Designing an antibody against YybR

The target is the putative HTH-type transcriptional regulator YybR from Rhodobacterales: MVKDTNLEGELKEDKDNPCPVRQVLSRATGKWHILIMLVLMDGPQRFNALRRSIGDVTQRVLTENLRSLERDGYLTRDVNPGPPVAVSYALTPLGEELARELRSLAGWAKRNLPSVEAAREAFDGRG

Starting Fv (heavy H: and light L: chains, each numbered sequentially; unprefixed residues are the target's): VH: QVQLQQSGPELVKPGASVKISCKASGYTFPIKSVSWVKQRPGEGPEWIGRIYLFDGYTSSTGKFKDKATLTADKSSNTAYIHLSSLTSEDSAVYFCARQLGLIGIAYWGQGTTLTVSS VL: DIQMTQSPASLSASVGEAVTITCRLSENISYLVAWYQQKQGKSPQLLVYRASYLEEGVPSRFSGSGSGTQFSLKINSLQPEDFGTYYCQHNYLFSVTFGGGTKLEIK

Predicted complex (target, then binder):
Amino acid sequence: MVKDTNLEGELKEDKDNPCPVRQVLSRATGKWHILIMLVLMDGPQRFNALRRSIGDVTQRVLTENLRSLERDGYLTRDVNPGPPVAVSYALTPLGEELARELRSLAGWAKRNLPSVEAAREAFDGRG
Amino acid sequence: QVQLQQSGPELVKPGASVKISCKASGYTFPIKSVSWVKQRPGEGPEWIGRIYLFDGYTSSTGKFKDKATLTADKSSNTAYIHLSSLTSEDSAVYFCARQLGLIGIAYWGQGTTLTVSS
Amino acid sequence: DIQMTQSPASLSASVGEAVTITCRLSENISYLVAWYQQKQGKSPQLLVYRASYLEEGVPSRFSGSGSGTQFSLKINSLQPEDFGTYYCQHNYLFSVTFGGGTKLEIK
Repeated sequence: MVKDTNLEGELKEDKDNPCPVRQVLSRATGKWHILIMLVLMDGPQRFNALRRSIGDVTQRVLTENLRSLERDGYLTRDVNPGPPVAVSYALTPLGEELARELRSLAGWAKRNLPSVEAAREAFDGRG
Repeated sequence: QVQLQQSGPELVKPGASVKISCKASGYTFPIKSVSWVKQRPGEGPEWIGRIYLFDGYTSSTGKFKDKATLTADKSSNTAYIHLSSLTSEDSAVYFCARQLGLIGIAYWGQGTTLTVSS
Repeated sequence: DIQMTQSPASLSASVGEAVTITCRLSENISYLVAWYQQKQGKSPQLLVYRASYLEEGVPSRFSGSGSGTQFSLKINSLQPEDFGTYYCQHNYLFSVTFGGGTKLEIK
């Protein structure tokens, strides 16, 4: 049976202390990461199509986030030679799995926003 | 170029069911989602819902929840809408369309005319 | 649920005139408003996305604007090919809503 799953009792050598929740979720739940992945659920997109869809993102910020997502294995950058050269971004199978989880979370947020707003108003005393 | 080819017109009796198909072609086009839209003569479009081909997940309006069922066959690159318990209010043109993320709907099928007549 | 109210329902104008079509959302939730043109017997075609950006190939006489709950499509210097029906559309996460439409007739 796995012995490395008990992070409380087994500190590892080489100072590797990975927390899957922290290592995966903190990266995947960044504002731009979520939006990029949700947009790519509809199919591959070129850079400018992503920028149009997301809005309010600079070219530099979008480039950095796409590289980060590619590095983590959630999307590929596909170059199609020809006149003109076409570059598109598509979710990998791993990226599709993560996007399904993010879609479910986004759905929860949409359904429960009224309850969250009501709780905020009650806390703030203005409701 | 992406083409969405829908099945032909349907004439059915009240109470029946119908299944309309939408096949994507263009050979290099990777369709990942398909939206369905209803439009009665002289009226605006009504968005029915969307299906994601890679996992079959659907999102639809409450109005159509008991009326329309969206399915897809990823291997044939085909989406379907199944309409049940048909009444004259279901007579309309039904479009399939490709959603482009948060931009909107840019590619539309030719439409399928459904006529429900006794 | 987000409701969209589009006005006017119909509009007549001459070639060369400017017209404005308005769409009101029931809630202030995003700028994800699109505008479509539909010719009789055809599917709708995208003109404007995210309230103010023109789709590729759309003539510059079309413009979109708005924020909050009120959005507009303006057509400057109407041309004979501009007749048809215009729809606004709102995209909020996984749901889509269309306006009721504006029929534009050119004299």

All structures and binding outcomes here are computed predictions, not measurements.

1. What happens with valine in place of H:Pro30, which rests on Pro44, and glutamine in place of L:Arg50, which touches Gly55 and salt-bridges Asp56? Prediction: binding is greatly impaired. No reliable pose emerges. Losing proline's rigidity or arginine's charge could be responsible.

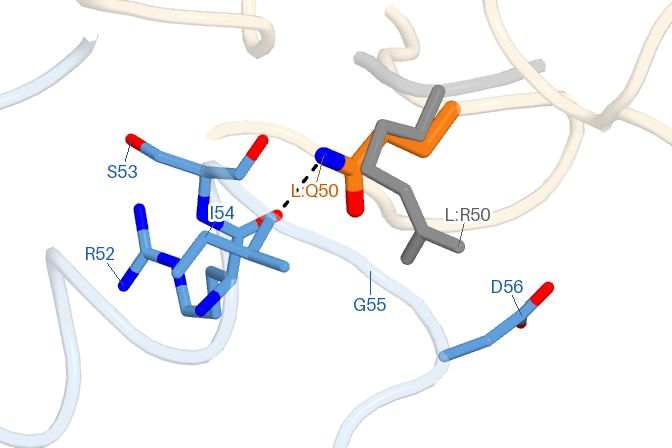
Glutamine replacing L:Arg50 near Arg52 through Asp56, with old side chains gray, new ones orange and the target blue. Only one of the repeated predictions is pictured each time, with dashes for its possible hydrogen bonds; the discussion ignores those that don't recur across predictions.

2. What about isoleucine in place of H:Lys32 and aspartate in place of L:Tyr49? The lysine touches Asp42 and Gly43 and pairs with Glu96; the framework tyrosine lies against Arg52. Prediction: the variant is far less likely to bind, by the model. Its placement is uncertain, and either the lost charge pair or the lost ring may matter.

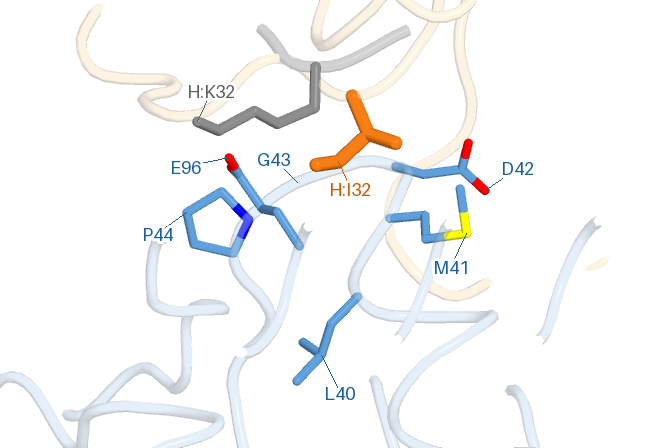
Isoleucine replacing H:Lys32, overlaid near Asp42, Gly43 and Glu96.

3. How does the third heavy loop take arginine in place of H:Gln99, which grazes Asp42, and phenylalanine in place of H:Leu102, which contacts Val39 and Ser53? Prediction: binding is essentially unchanged. Arginine still only grazes Asp42. Phenylalanine keeps leucine's contacts and reaches Leu35, but L:Leu93 leaves Lys110, perhaps offsetting the gain.

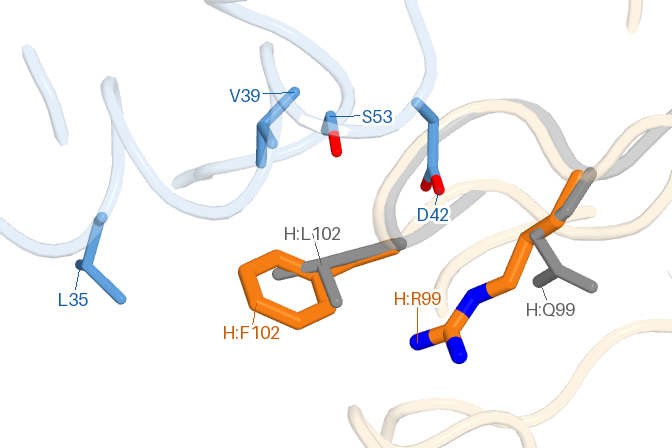
Arginine replacing H:Gln99 and phenylalanine replacing H:Leu102, with Leu35, Val39, Asp42 and Ser53.

4. What follows from leucine in place of H:Phe29, a first-loop residue with no lasting target contact? Prediction: the design is predicted to bind better, and becomes the best design so far. Leucine settles against Pro44, probably adding a small nonpolar contact.

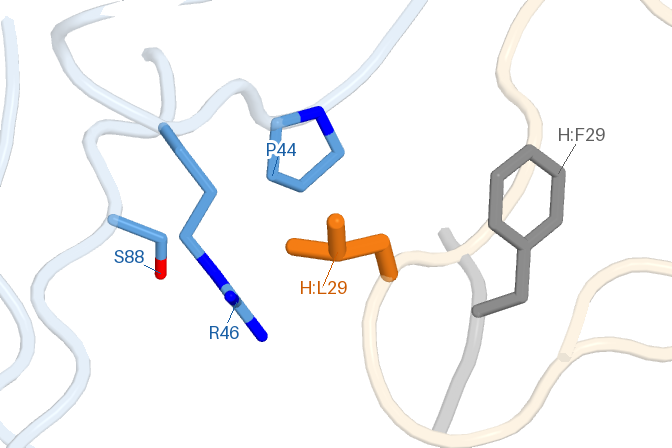
Leucine replacing H:Phe29, overlaid near Pro44, Arg46 and Ser88.

5. What does glutamine do in place of L:Tyr49, the ring against Arg52? Prediction: predicted affinity is much lower, with no dependable pose. This lone edit suggests that arginine's flat, charged end favors an aromatic partner, which could also explain round 2.

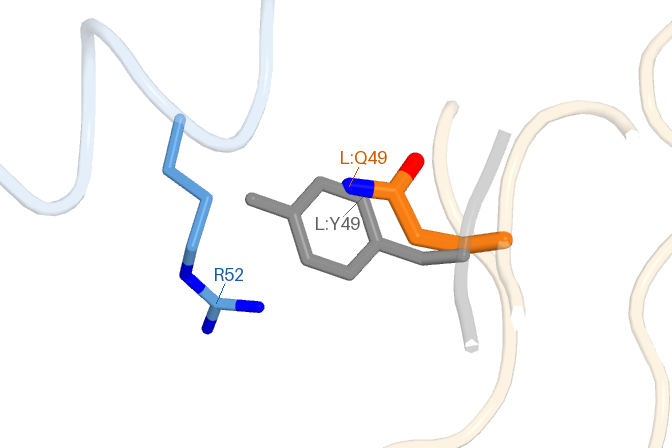
Glutamine replacing L:Tyr49 beside Arg52.

6. How does the second heavy loop respond to isoleucine in place of H:Phe54, which touches Met41 and Glu96, and valine in place of H:Asp55, which salt-bridges Arg103? Prediction: the pair is predicted to impair binding severely. The model cannot settle on a complex. Valine cannot balance Arg103's charge, a plausible cause, though the edits are not tested separately.

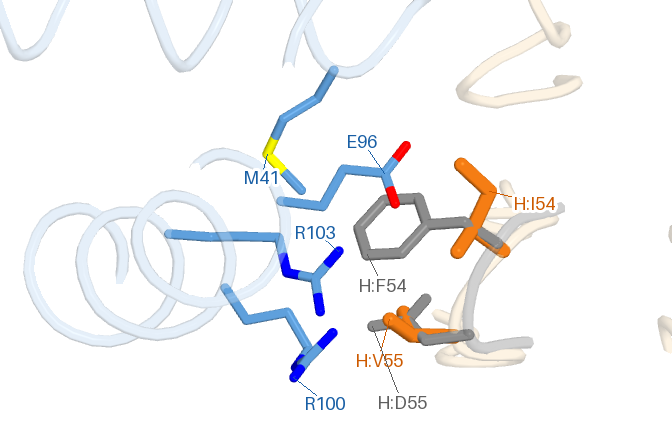
Isoleucine replacing H:Phe54 and valine replacing H:Asp55, overlaid near Met41, Glu96, Arg100 and Arg103.

7. What comes of phenylalanine in place of L:Leu93, which leans on Lys110 from the third light loop? Prediction: binding stays about level, and the edit is not kept. The ring reaches Leu35 and Leu38, but L:Tyr92 and L:Ser95 lose their hydrogen bonds to Lys110, apparently an even trade.

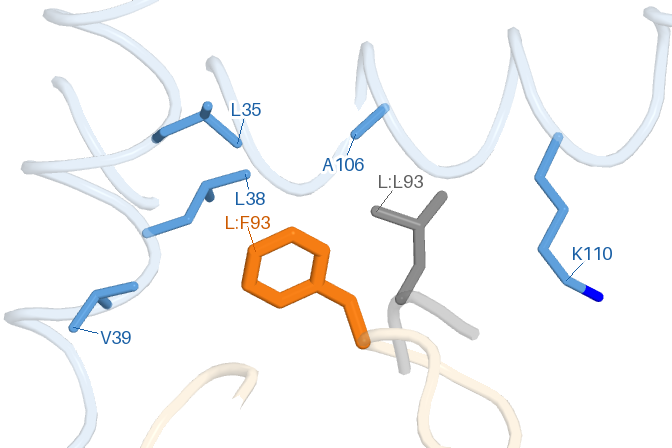
Phenylalanine replacing L:Leu93, with Leu35, Leu38, Val39, Ala106 and Lys110.

8. What if tyrosine goes in place of H:Leu29, asparagine in place of H:Phe54, tyrosine in place of L:Arg50 and phenylalanine in place of L:Leu93? The old residues touch Pro44, Met41 and Glu96, Gly55, and Lys110, respectively. Prediction: predicted affinity is far higher, and all four edits carry forward.

H:Tyr29 stays on Pro44, while H:Asn54 makes no lasting contact, so a ring there seems dispensable. L:Tyr50 hydrogen-bonds to the backbone of Arg52, Ser53 and Gly55. L:Phe93 covers Leu35, Leu38 and Val39, and H:Leu102 also reaches Leu35, although some contacts with Asp42 fade. Backbone bonding and nonpolar burial may work together, but no single edit can take the credit.

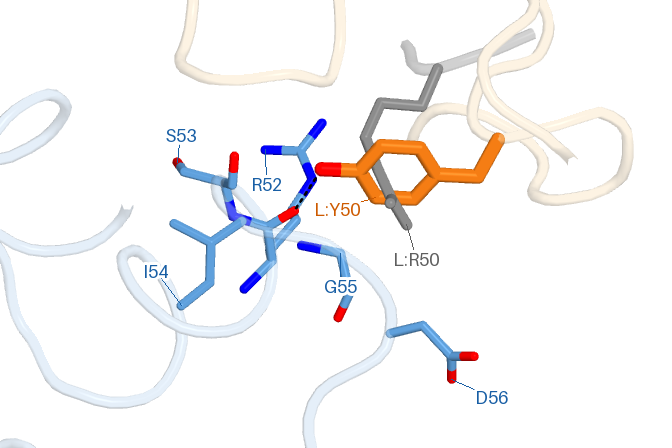
Tyrosine replacing L:Arg50 near Arg52 through Asp56.

9. What results from lysine in place of H:Ser33, arginine in place of H:Tyr57, proline in place of L:Tyr50 and serine in place of L:Tyr92? H:Ser33 hydrogen-bonds to Asp42, H:Tyr57 touches Arg103 and Ser104, L:Tyr50 grips the backbone around Ser53, and L:Tyr92 touches Leu35. Prediction: binding becomes far less likely, by the model. No convincing pose remains. Arginine may repel Arg103, and proline cannot supply tyrosine's hydrogen bonds.

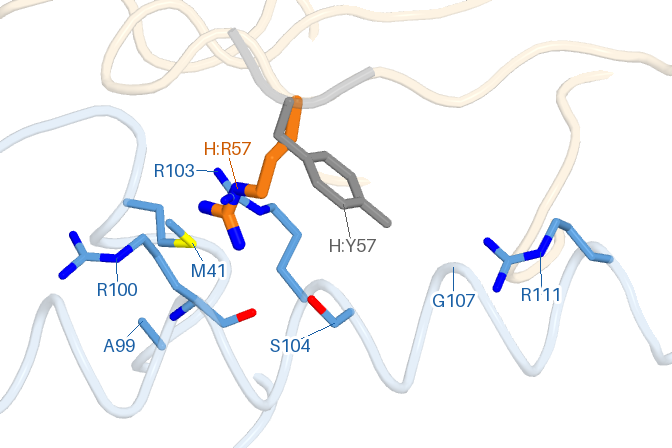
Arginine replacing H:Tyr57, overlaid near Arg100, Arg103, Ser104 and Arg111.

10. What happens with threonine in place of H:Tyr52, histidine in place of L:Tyr31, leucine in place of L:Tyr49 and asparagine in place of L:Tyr92? These tyrosines contact Arg103, Asp56, Arg52 and Leu35, respectively. Prediction: the variant is predicted to bind much worse. The binder shifts, threonine only brushes Arg103, and histidine bonds to Arg52's backbone. Leucine and asparagine lose steady contact, so reduced aromatic packing is a likely cause.

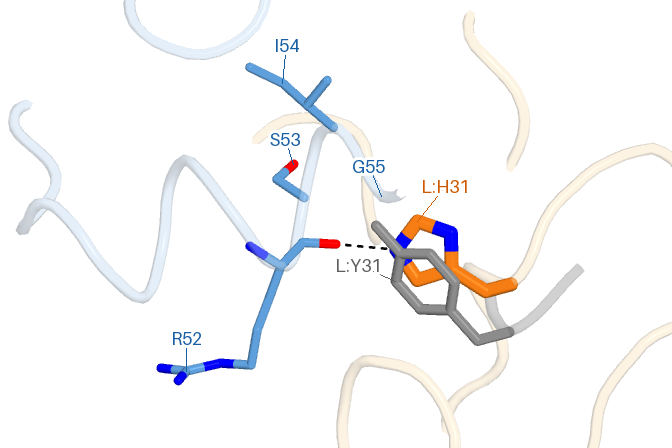
Histidine replacing L:Tyr31, overlaid near Arg52 through Gly55.

11. What about methionine in place of both H:Arg98 and H:Leu102, lysine in place of L:Tyr49 and arginine in place of L:Tyr92? H:Arg98 grazes Asp42, H:Leu102 touches Leu35 and Ile54 and bonds to Ser53's backbone, and the tyrosines meet Arg52 and Leu35. Prediction: predicted affinity falls steeply. The pose moves, and of the new residues only H:Met102 holds contact, on Val39 and Ser53. Positive charges probably suit neither Arg52 nor greasy Leu35.

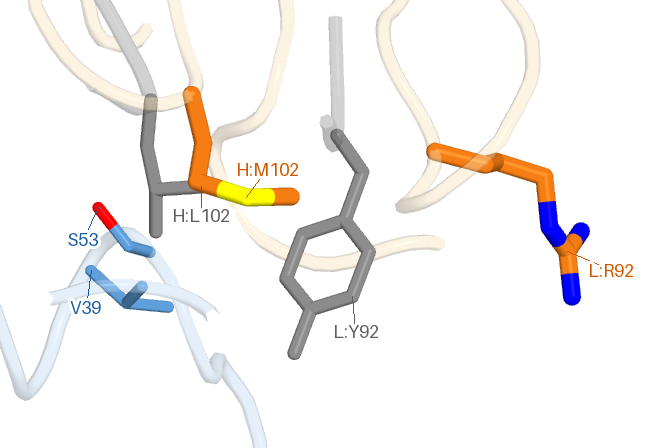
Methionine replacing H:Leu102 and arginine replacing L:Tyr92, overlaid near Val39 and Ser53.

12. How does the design fare with glutamate in place of H:Leu100, which brushes Ser53, and glutamine in place of L:Glu55, which salt-bridges Arg52? Prediction: the pair is predicted to improve binding, giving a new best design so far. Neither new residue steadily touches the target, so the contacts do not explain the gain. That salt bridge appears optional.

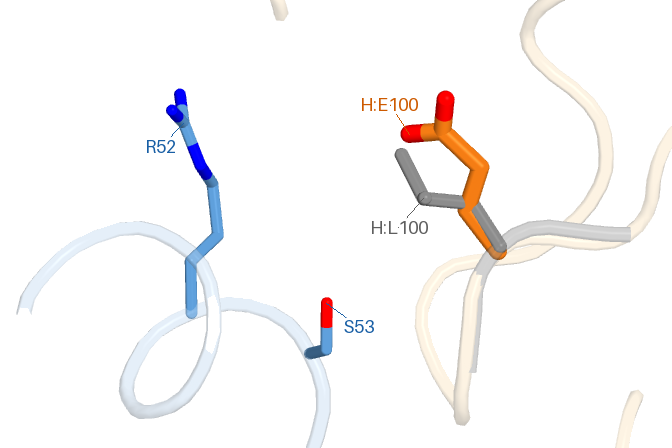
Glutamate replacing H:Leu100 near Arg52 and Ser53.

13. What follows from isoleucine in place of H:Thr58, asparagine in place of H:Glu100, aspartate in place of L:Tyr92 and threonine in place of L:Ser95? The heavy residues have no lasting contacts, L:Tyr92 meets Leu35, and L:Ser95 grazes Lys110. Prediction: modelled binding is far worse. In a shifted pose, aspartate salt-bridges Lys110, threonine hydrogen-bonds to it, and asparagine brushes Asp42. These polar gains seemingly cannot repay lost packing on Leu35 and Arg103.

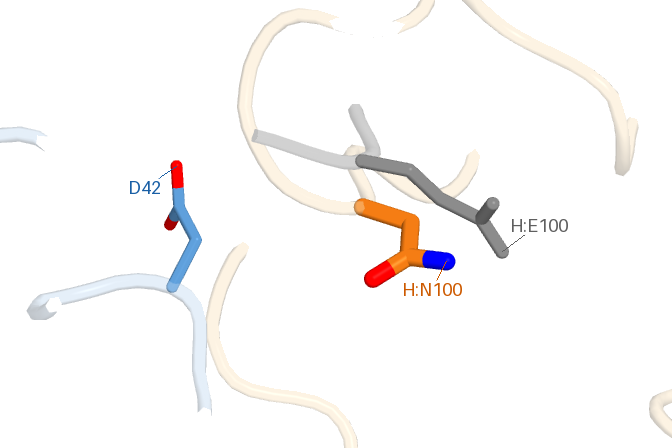
Asparagine replacing H:Glu100, overlaid near Asp42.

14. What comes of valine in place of H:Ile31, which has no steady contact, and arginine in place of L:Tyr50, which engages Arg52, Ser53 and Gly55? Prediction: predicted affinity is lower. Valine stays clear of the target, arginine holds only Gly55, and L:Phe94 leaves Gly107 and Lys110. The lost backbone bonds are the likelier cause, though two edits are involved.

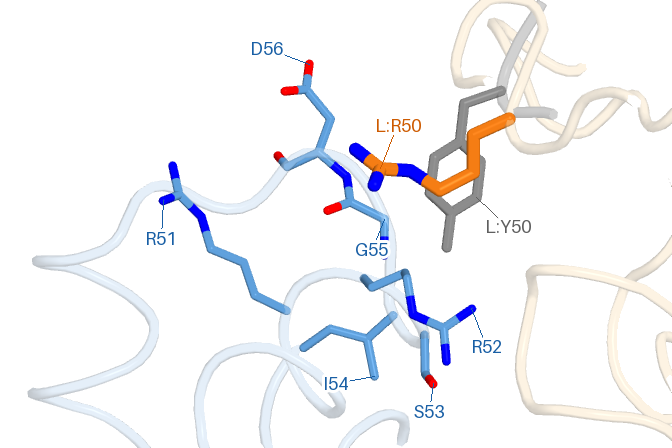
Arginine replacing L:Tyr50 near Arg51 through Asp56.

The best design overall comes from round 12 and is predicted to bind far better than the start. It carries H:Tyr29, H:Asn54, H:Glu100, L:Tyr50, L:Gln55 and L:Phe93: VH: QVQLQQSGPELVKPGASVKISCKASGYTYPIKSVSWVKQRPGEGPEWIGRIYLNDGYTSSTGKFKDKATLTADKSSNTAYIHLSSLTSEDSAVYFCARQEGLIGIAYWGQGTTLTVSS VL: DIQMTQSPASLSASVGEAVTITCRLSENISYLVAWYQQKQGKSPQLLVYYASYLQEGVPSRFSGSGSGTQFSLKINSLQPEDFGTYYCQHNYFFSVTFGGGTKLEIK

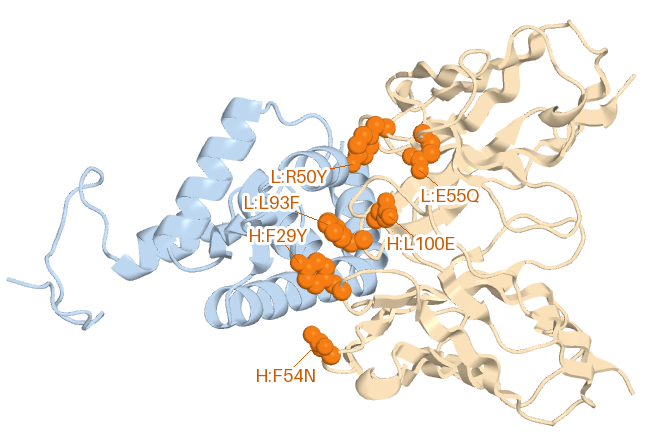
The final complex, with the target pale blue, the binder pale orange and changed side chains as orange spheres.

The predictions favor tyrosines along the target's Arg52 to Asp56 stretch: L:Tyr49 against Arg52, with L:Tyr50 and L:Tyr31 bonding to the backbone. The helical patch of Leu35, Leu38 and Val39 suits bulky hydrophobic partners, here H:Leu102, L:Tyr92 and L:Phe93. Arg103 takes an acid, H:Asp55, alongside the rings of H:Tyr52, H:Tyr57 and L:Phe94. Asp42 takes positive or hydrogen-bonding side chains, here H:Lys32, H:Ser33 and H:Arg50.

The predictions argue most directly against giving up L:Tyr49. With less certainty, since those edits come in groups, they also disfavor positive charges facing the target's arginines and trading aromatic packing on Leu35 for polar contacts with Lys110.